# Reading a minibinder interface on a putative bacterial endonuclease

A proline on one of the target's loops lies where the binder's first and third helices come together. The target is a putative restriction endonuclease domain-containing protein from bacteria, and its partner is a helical minibinder of 65 residues.

Target sequence: MSTVVSPRATLDDLMQVDGKAELINGRIVRIMPSGFLPGRVARRITRSLEDFVASGGHGEPIADNVGYAFDPPLPSGRQTLSPDSSFYTGPLPTNLMRFIDGCPVFAVEVRSEHDYGPKPDLEYAEKRADYFAAGTLVVWDVDPVAETVTVYTTTAPTTPTVFHRGDTADAEPAVTGWCLSVDAIFA

Starting binder sequence: SKMSEEEFEEKLSEIIKRIIKFFDQTFVKSEEYKNASLEEKIKYYEQFLETLAFYIEILIAKAKL

Predicted starting complex, target first:
């Protein structure tokens, strides 16, 4: 009996990797740890989502480093996503030690030092396309340098609304009744 | 950095195949789609066309960098 060794990594292979990684088109792609500022920003957004649920909101606030898994793969070839912060309203995985099967209703991506310029912009756009294809309703592109929150929705994926210091951003209709001051994100 | 013609054609073929497979498996074969009215099915295909266009536009923009 002959065995064909596949070069493609699986979700089980990904679960064996030390550190944060994603599975893209059968390849394990490692993710560098966040710098201090992007990390602080993501944590503050997650804290606000936690407060929302504590006050009666429905859903699961999700911190950085939690994976979402997709079968079939997303159109870009991505098989997993790990947003910097998210809000999930679907069924929890049967095994709570594993990735979530499905997508969040709301995903947050916070830019790091090397995520500026035309090429990173297109990579972020492709990731947003993947989120929306998967069923995510709202995606935030958070820029700690410009101190902006750019909000994309599944119904208007190329015409975002930009929020600045002094504004209050929201994730309607993904997280109904939740909002967060841009000042609170970047203070 | 520059994308060759061969690389562009390979990536274009791959993304088209993935999008078709993705929509077939997640929308076309779903009970919601099978039970949908013609008007609702047309909306699903409009969404499919928008998704296809979006991914192709991203690939084209990448090739121009």
């Amino acid at each position: 009996m002959s065995t064909v060794v596949s070069p493609r990594a699986t979700l089980d292979d990904l679960m064996q990797v030390d550190g944060k990684a994603e599975l893209i088109n059968g390849r394990i792609v490692r993710i560098m740890p966040s710098g201090f500022l992007p990390g602080r920003v993501a944590r503050r957004i997650t804290r606000s989502l936690e407060d929302f649920v504590a006050s009666g909101g429905h859903g699961e606030p999700i911190a950085d480093n939690v994976g979402y898994a997709f079968d079939p793969p997303l159109p870009s070839g991505r098989q997993t996503l790990s947003p910097d912060s998210s809000f999930y309203t679907g069924p929890l995985p049967t095994n709570l030690m594993r990735f979530i099967d499905g997508c969040p209703v709301f995903a947050v991506e916070v830019r790091s030092e090397h995520d500026y310029g035309p090429k990173p912009d297109l990579e972020y756009a492709e990731k947003r396309a993947d989120y929306f294809a998967a069923g995510t309703l709202v995606v935030w592109d958070v820029d700690p340098v410009a101190e902006t929150v750019t909000v994309y929705t599944t119904t208007a994926p190329t015409t975002p609304t930009v929020f600045h210091r002094g504004d209050t951003a929201d994730a309607e209709p993904a997280v109904t009744g939740w909002c967060l001051s841009v000042d609170a994100i970047f203070a | 950095s520059k994308m060759s013609e061969e690389e562009f054609e390979e990536k274009l073929s791959e993304i088209i195949k993935r999008i078709i497979k993705f929509f077939d498996q997640t929308f076309v074969k779903s009970e919601e789609y099978k039970n949908a009215s013609l008007e609702e099915k047309i909306k699903y295909y409009e969404q499919f066309l928008e998704t296809l266009a979006f991914y192709i536009e991203i690939l084209i923009a990448k090739a121009k960098l």

That proline is the target's P75. Binder helix 1 lies along its loop, while helix 3 follows a helical stretch of the target that includes L122, E126, A129 and D130, and also reaches a second target loop at T158.

Every structure and binding verdict here comes from computation, not measurement. Each round makes one mutation in the incumbent, the best design so far, and is judged against it.

## Along the two contact helices

Round 1 changes A to Q at position 61, and the predicted effect on binding, judged against the incumbent, is neutral. The alanine, late in binder helix 3, rests against the target's L122, and glutamine does the same. The longer, polar side chain finds no additional partner, and the starting design remains the incumbent.

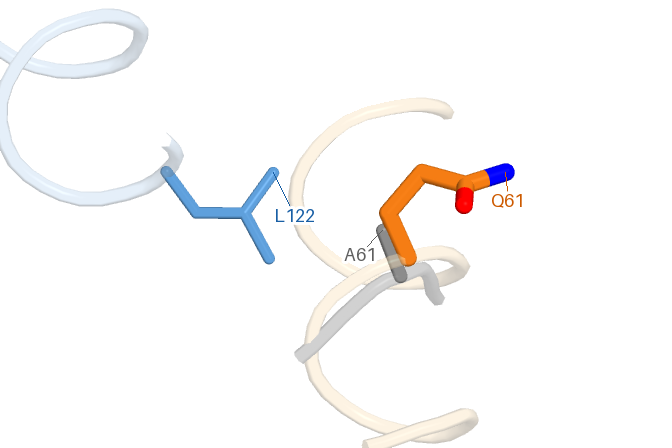
A to Q at position 61 beside target L122, with the old side chain in gray, the new one in orange and the target in blue. The close-ups each come from a single predicted structure, whose polar contacts are dashed; the text goes by what most predictions agree on, which may be fewer bonds.

With F to V at position 22 in round 2, binding is expected to stay level. From helix 1, phenylalanine lies against the target's L74, P75 and A133, whereas valine only grazes these and the neighboring P72 and P73. Meanwhile the binder's K21 gains a contact with target P72 and its T26 loses one. The large ring appears dispensable in this setting, but a tie does not displace the incumbent, so F22 stays.

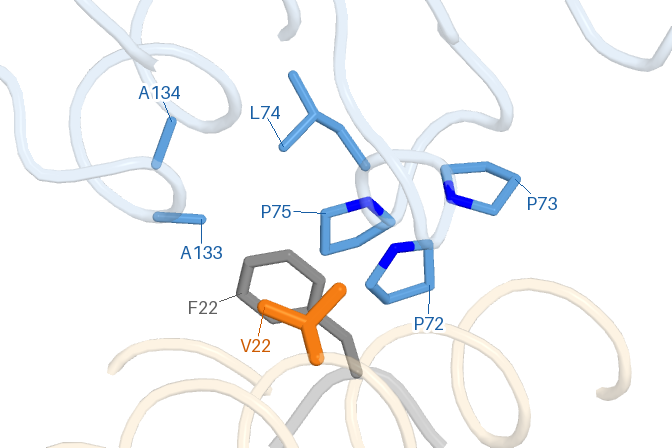
F to V at position 22, with target P72 through P75, A133 and A134.

Round 3, F to I at position 54, is flagged as a possible affinity gain in the prediction. On helix 3, phenylalanine touches the target's A129 and T158; isoleucine keeps T158 and exchanges A129 for P157. Both side chains are hydrophobic, so the difference is plausibly one of shape, with the compact, branched one fitting more comfortably against the proline ring and its loop. This variant becomes the incumbent, and I54 is carried forward.

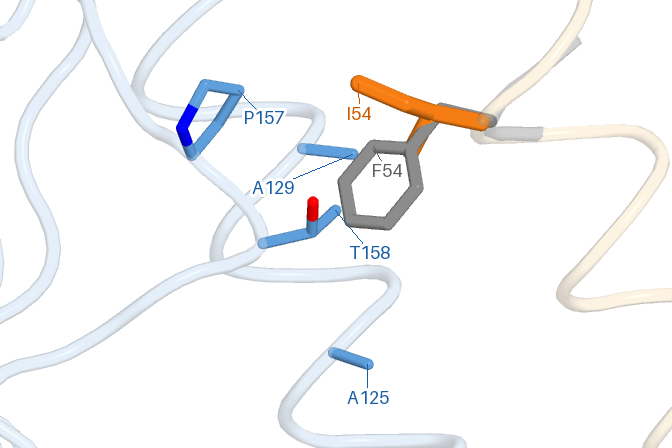
F to I at position 54, with target A125, A129, P157 and T158.

If the binder is given Y to K at position 55, as in round 4, it is predicted to bind far worse. This helix 3 tyrosine nestles against the target's P75 and A129, and forms hydrogen bonds to the backbone of A129 and D130 and to the D130 side chain. The lysine variant cannot be placed reliably on the target, so its contacts are unknown. Presumably a flexible, charged chain cannot stand in for a rigid ring tipped with a hydroxyl. Y55 is retained.

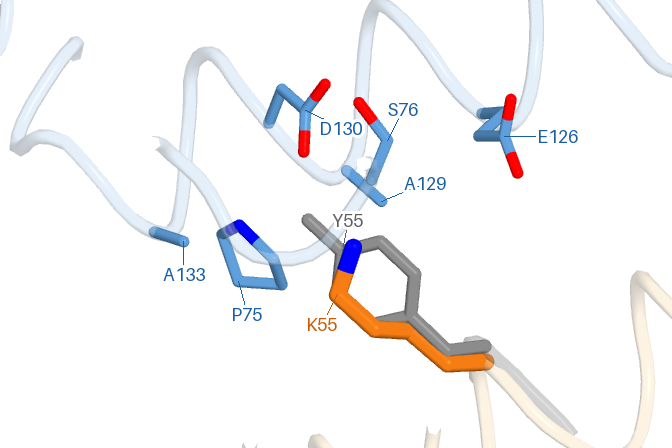
Y to K at position 55, laid onto the earlier design's pose, with target P75, S76, E126, A129, D130 and A133.

## Toward the ends of the binder chain

Incorporating A to E at position 61 in round 5 is not expected to alter affinity. Glutamate touches the target's L122 just as alanine does. Its negative charge forms no salt bridge with the target, which may be why it adds nothing, and the incumbent keeps alanine.

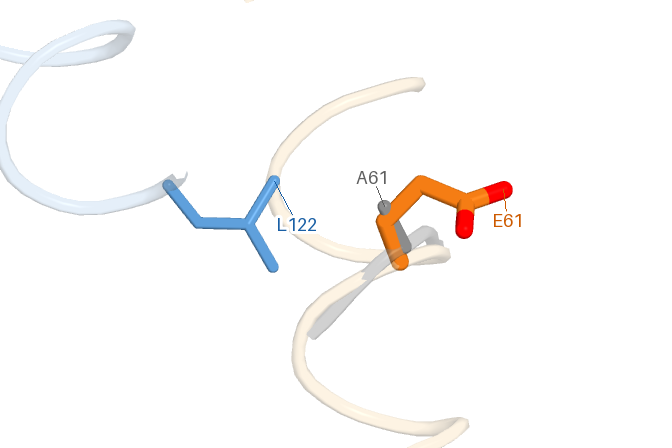
A to E at position 61, next to target L122.

Round 6 changes L to I at position 65, with a neutral effect on computed binding. This is the binder's last residue, just beyond helix 3, and either isomer sits against the target's P118, K119 and L122. Proline, leucine and the hydrocarbon stem of lysine can offer a greasy surface, which seems indifferent to where a side chain of this size branches. Leucine stays.

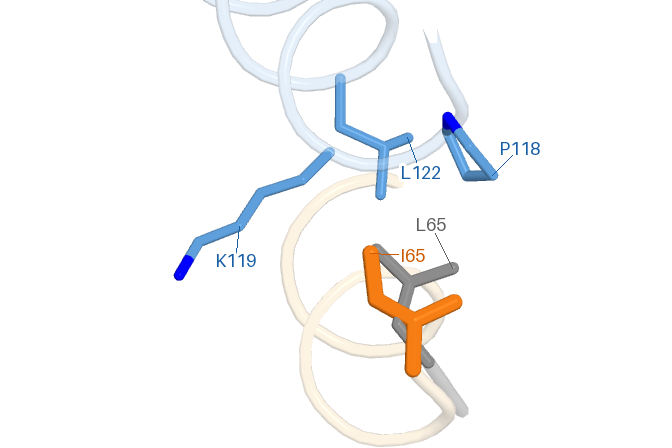
L to I at position 65, with target P118, K119 and L122.

Once S to K at position 4 is made in round 7, binding is expected to match the incumbent's. The position lies in a loop near the binder's N terminus, where neither serine nor lysine keeps up any contact with the target. The added charge is probably too remote to matter, and it is not carried forward.

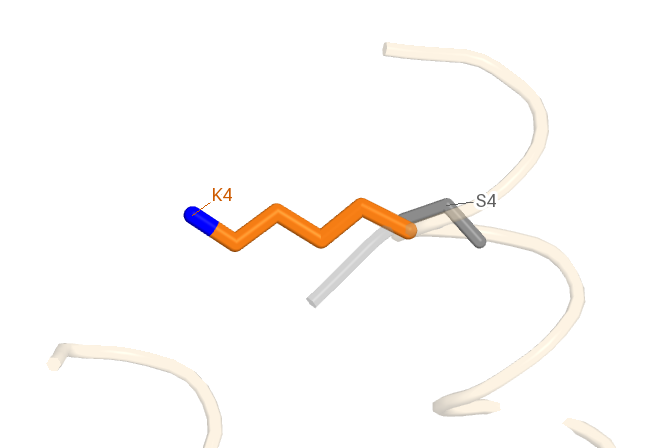
S to K at position 4, with no target residue near enough to be drawn.

## Helix 3 and the surface opposite

Round 8, E to L at position 50, registers as a possible tie in predicted affinity. The glutamate only brushes the target's P157, while leucine settles against it. A nonpolar side chain is a reasonable partner for proline, yet a closer contact need not bring a net benefit, and the incumbent keeps E50.

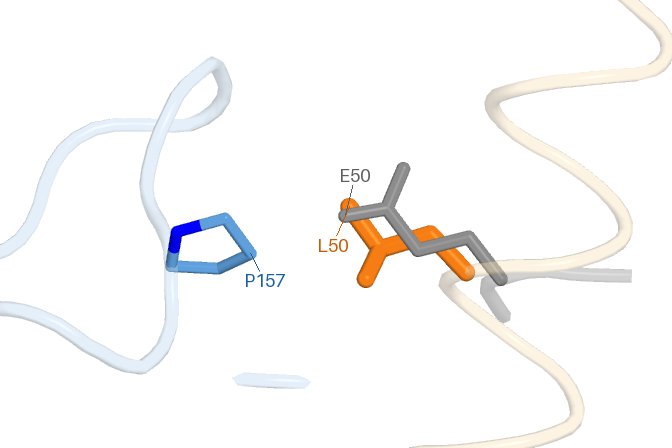
E to L at position 50, beside target P157.

Given Y to Q at position 55 in round 9, the binder is predicted to hold the target far more weakly. Glutamine still reaches the target's P75 but loses the contact with A129 and the hydrogen bonds to A129 and D130. Elsewhere, binder R18 gains a hydrogen bond to the backbone of target P75, and binder T51 comes against that proline, without making up the loss. An amide can form hydrogen bonds, but this one likely lacks tyrosine's reach. The mutation is dropped.

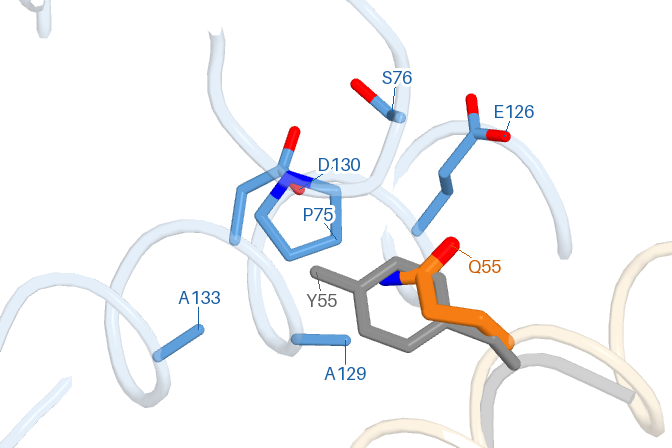
Y to Q at position 55, among target P75, S76, E126, A129, D130 and A133.

Introducing Y to A at position 55 in round 10 is expected to reduce affinity. Alanine holds none of tyrosine's contacts, and a new one between binder E50 and target P157 does not compensate, so the incumbent stands. The predicted loss is milder than with lysine or glutamine. One reading is that leaving this space empty costs less than filling it with a poorly matched polar group.

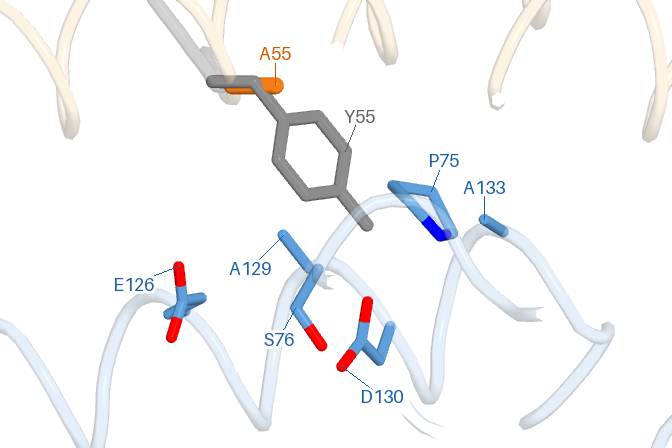
Y to A at position 55, with target residues including P75, A129 and D130.

Round 11 changes A to K at position 61, and the modelled effect is neutral. Lysine, like alanine, leans on the target's L122, and alanine is again kept. An amide, an acid and a base have now all tied here, suggesting that the part of the side chain nearest the backbone makes the contact while the tip remains in solvent.

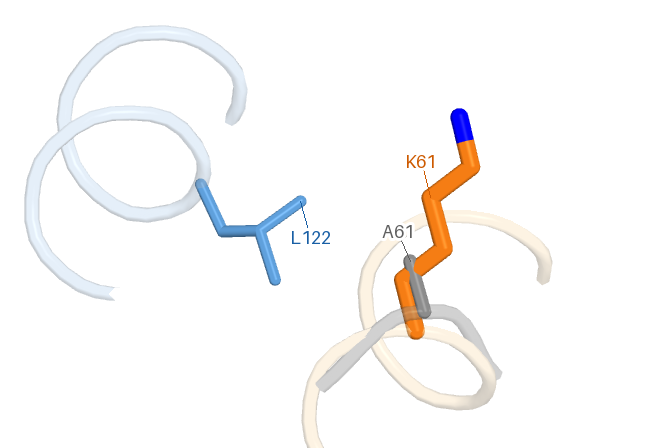
A to K at position 61, alongside target L122.

With Y to R at position 55 in round 12, binding is expected to fall far below the incumbent's. Yet arginine preserves much of what tyrosine does: it touches the target's P75 and A129, hydrogen-bonds to the A129 backbone, and meets D130 with a salt bridge in place of the earlier hydrogen bonds. These contacts do not explain so large a loss. Stripping water from a charged group may cost more than the salt bridge returns. Tyrosine stays.

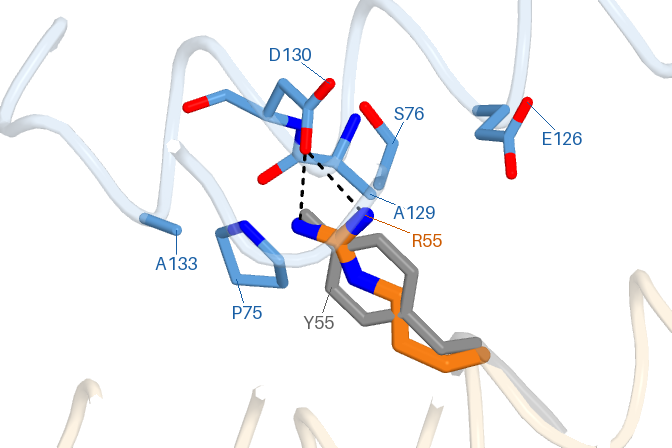
Y to R at position 55, facing target P75, S76, E126, A129, D130 and A133.

## The C-terminal tip and helix 1

Round 13, L to F at position 65, is flagged for a possible loss of predicted affinity. Phenylalanine meets the same target residues as leucine, P118, K119 and L122, so the contacts alone give no reason. A broad, flat ring may suit this patch less well than a smaller aliphatic group. The incumbent is unchanged.

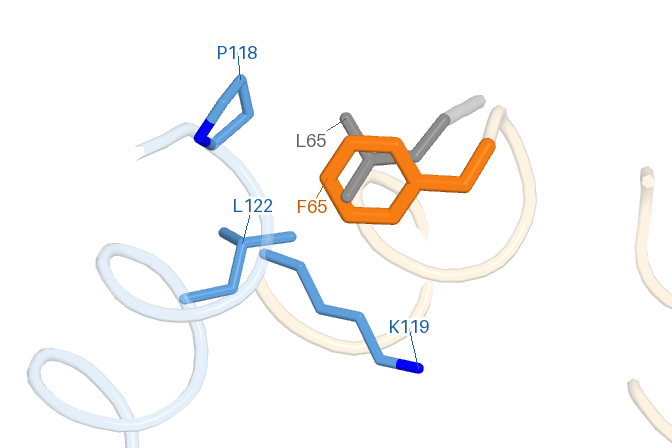
L to F at position 65, against target P118, K119 and L122.

If the binder receives E to I at position 14, as in round 14, it is predicted to bind no differently. This helix 1 glutamate has only a glancing contact with the target's N25, and isoleucine has no lasting contact at all. There seems little to gain or lose at this edge, and E14 remains.

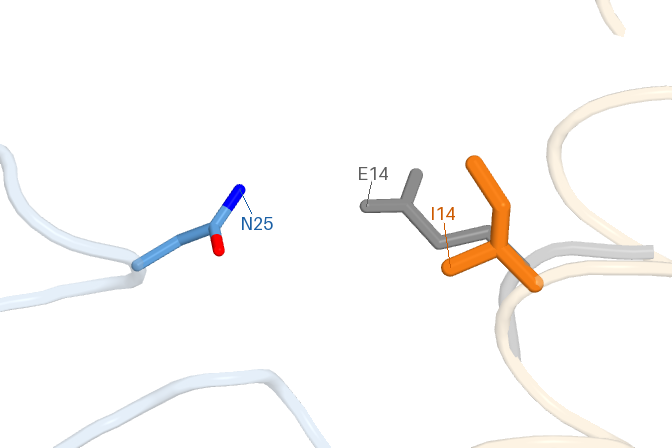
E to I at position 14, near target N25.

Incorporating L to S at position 65 in round 15 lowers the modelled affinity. Serine gives up leucine's hold on the target's P118, K119 and L122, and an added contact between binder Y55 and target S76 does not offset this. Leucine is kept. Taken with isoleucine and phenylalanine, the result suggests that this patch prefers a medium-sized aliphatic side chain.

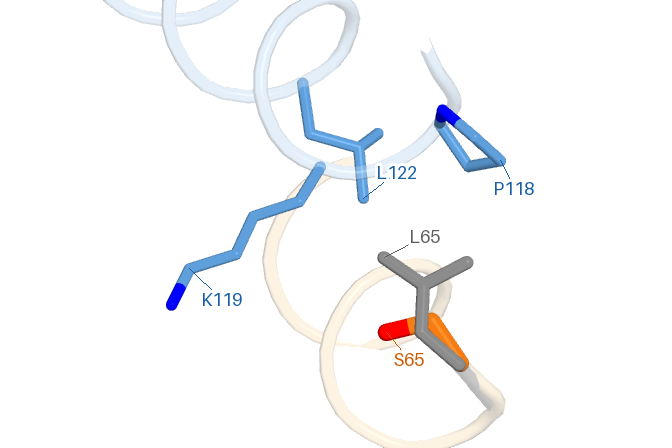
L to S at position 65, with target P118, K119 and L122.

Round 16 changes I to S at position 19, and the predicted effect, judged against the incumbent, is an improvement. Both side chains touch the target's P75 from helix 1, so the visible differences lie with their neighbors. Binder F22 leaves target P75 and A133 and picks up F70 and A134, while binder K21 gains a contact with target P72 and binder T26 loses one. The smaller residue may let helix 1 settle differently along the loop, though that is an inference. The variant becomes the incumbent.

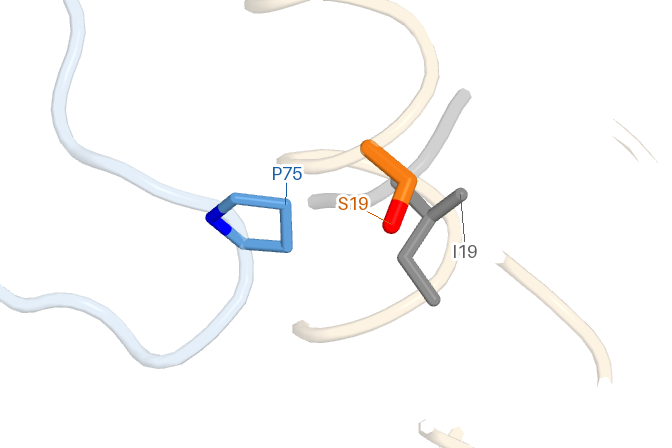
I to S at position 19, beside target P75.

## The interface as a whole

The best design of the series carries F to I at position 54 and I to S at position 19. It ranks far above the start in predicted binding, and its interface is modelled with confidence.

Final binder sequence: SKMSEEEFEEKLSEIIKRSIKFFDQTFVKSEEYKNASLEEKIKYYEQFLETLAIYIEILIAKAKL

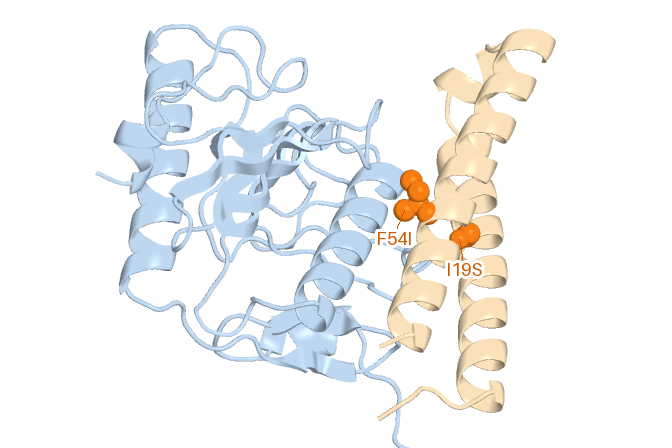
The whole final complex, with the target in pale blue, the binder in pale orange and the mutated side chains, S19 and I54, as orange spheres.

Above all, the predictions favor tyrosine at binder position 55, where it lies against the target's P75 and hydrogen-bonds to A129 and D130. They prefer isoleucine to phenylalanine at position 54, facing target P157 and T158, and serine to isoleucine at position 19, beside target P75. At position 65 they favor leucine or isoleucine, covering target P118, K119 and L122.

Around these positions, binder R18, K21, F22 and Q25 line the target's proline-rich loop, binder I58 rests on target A125 and E126, and binder K62 forms salt bridges with target E123 and E126. Of these, only position 22 is varied, and valine ties there before S19 is present, so the needs of the others remain untested. The mutations tried at positions 4, 14, 50 and 61 make little predicted difference. What the predictions advise against is an aromatic or small polar residue at position 65, and any of the tested replacements for Y55, especially the long polar or charged ones.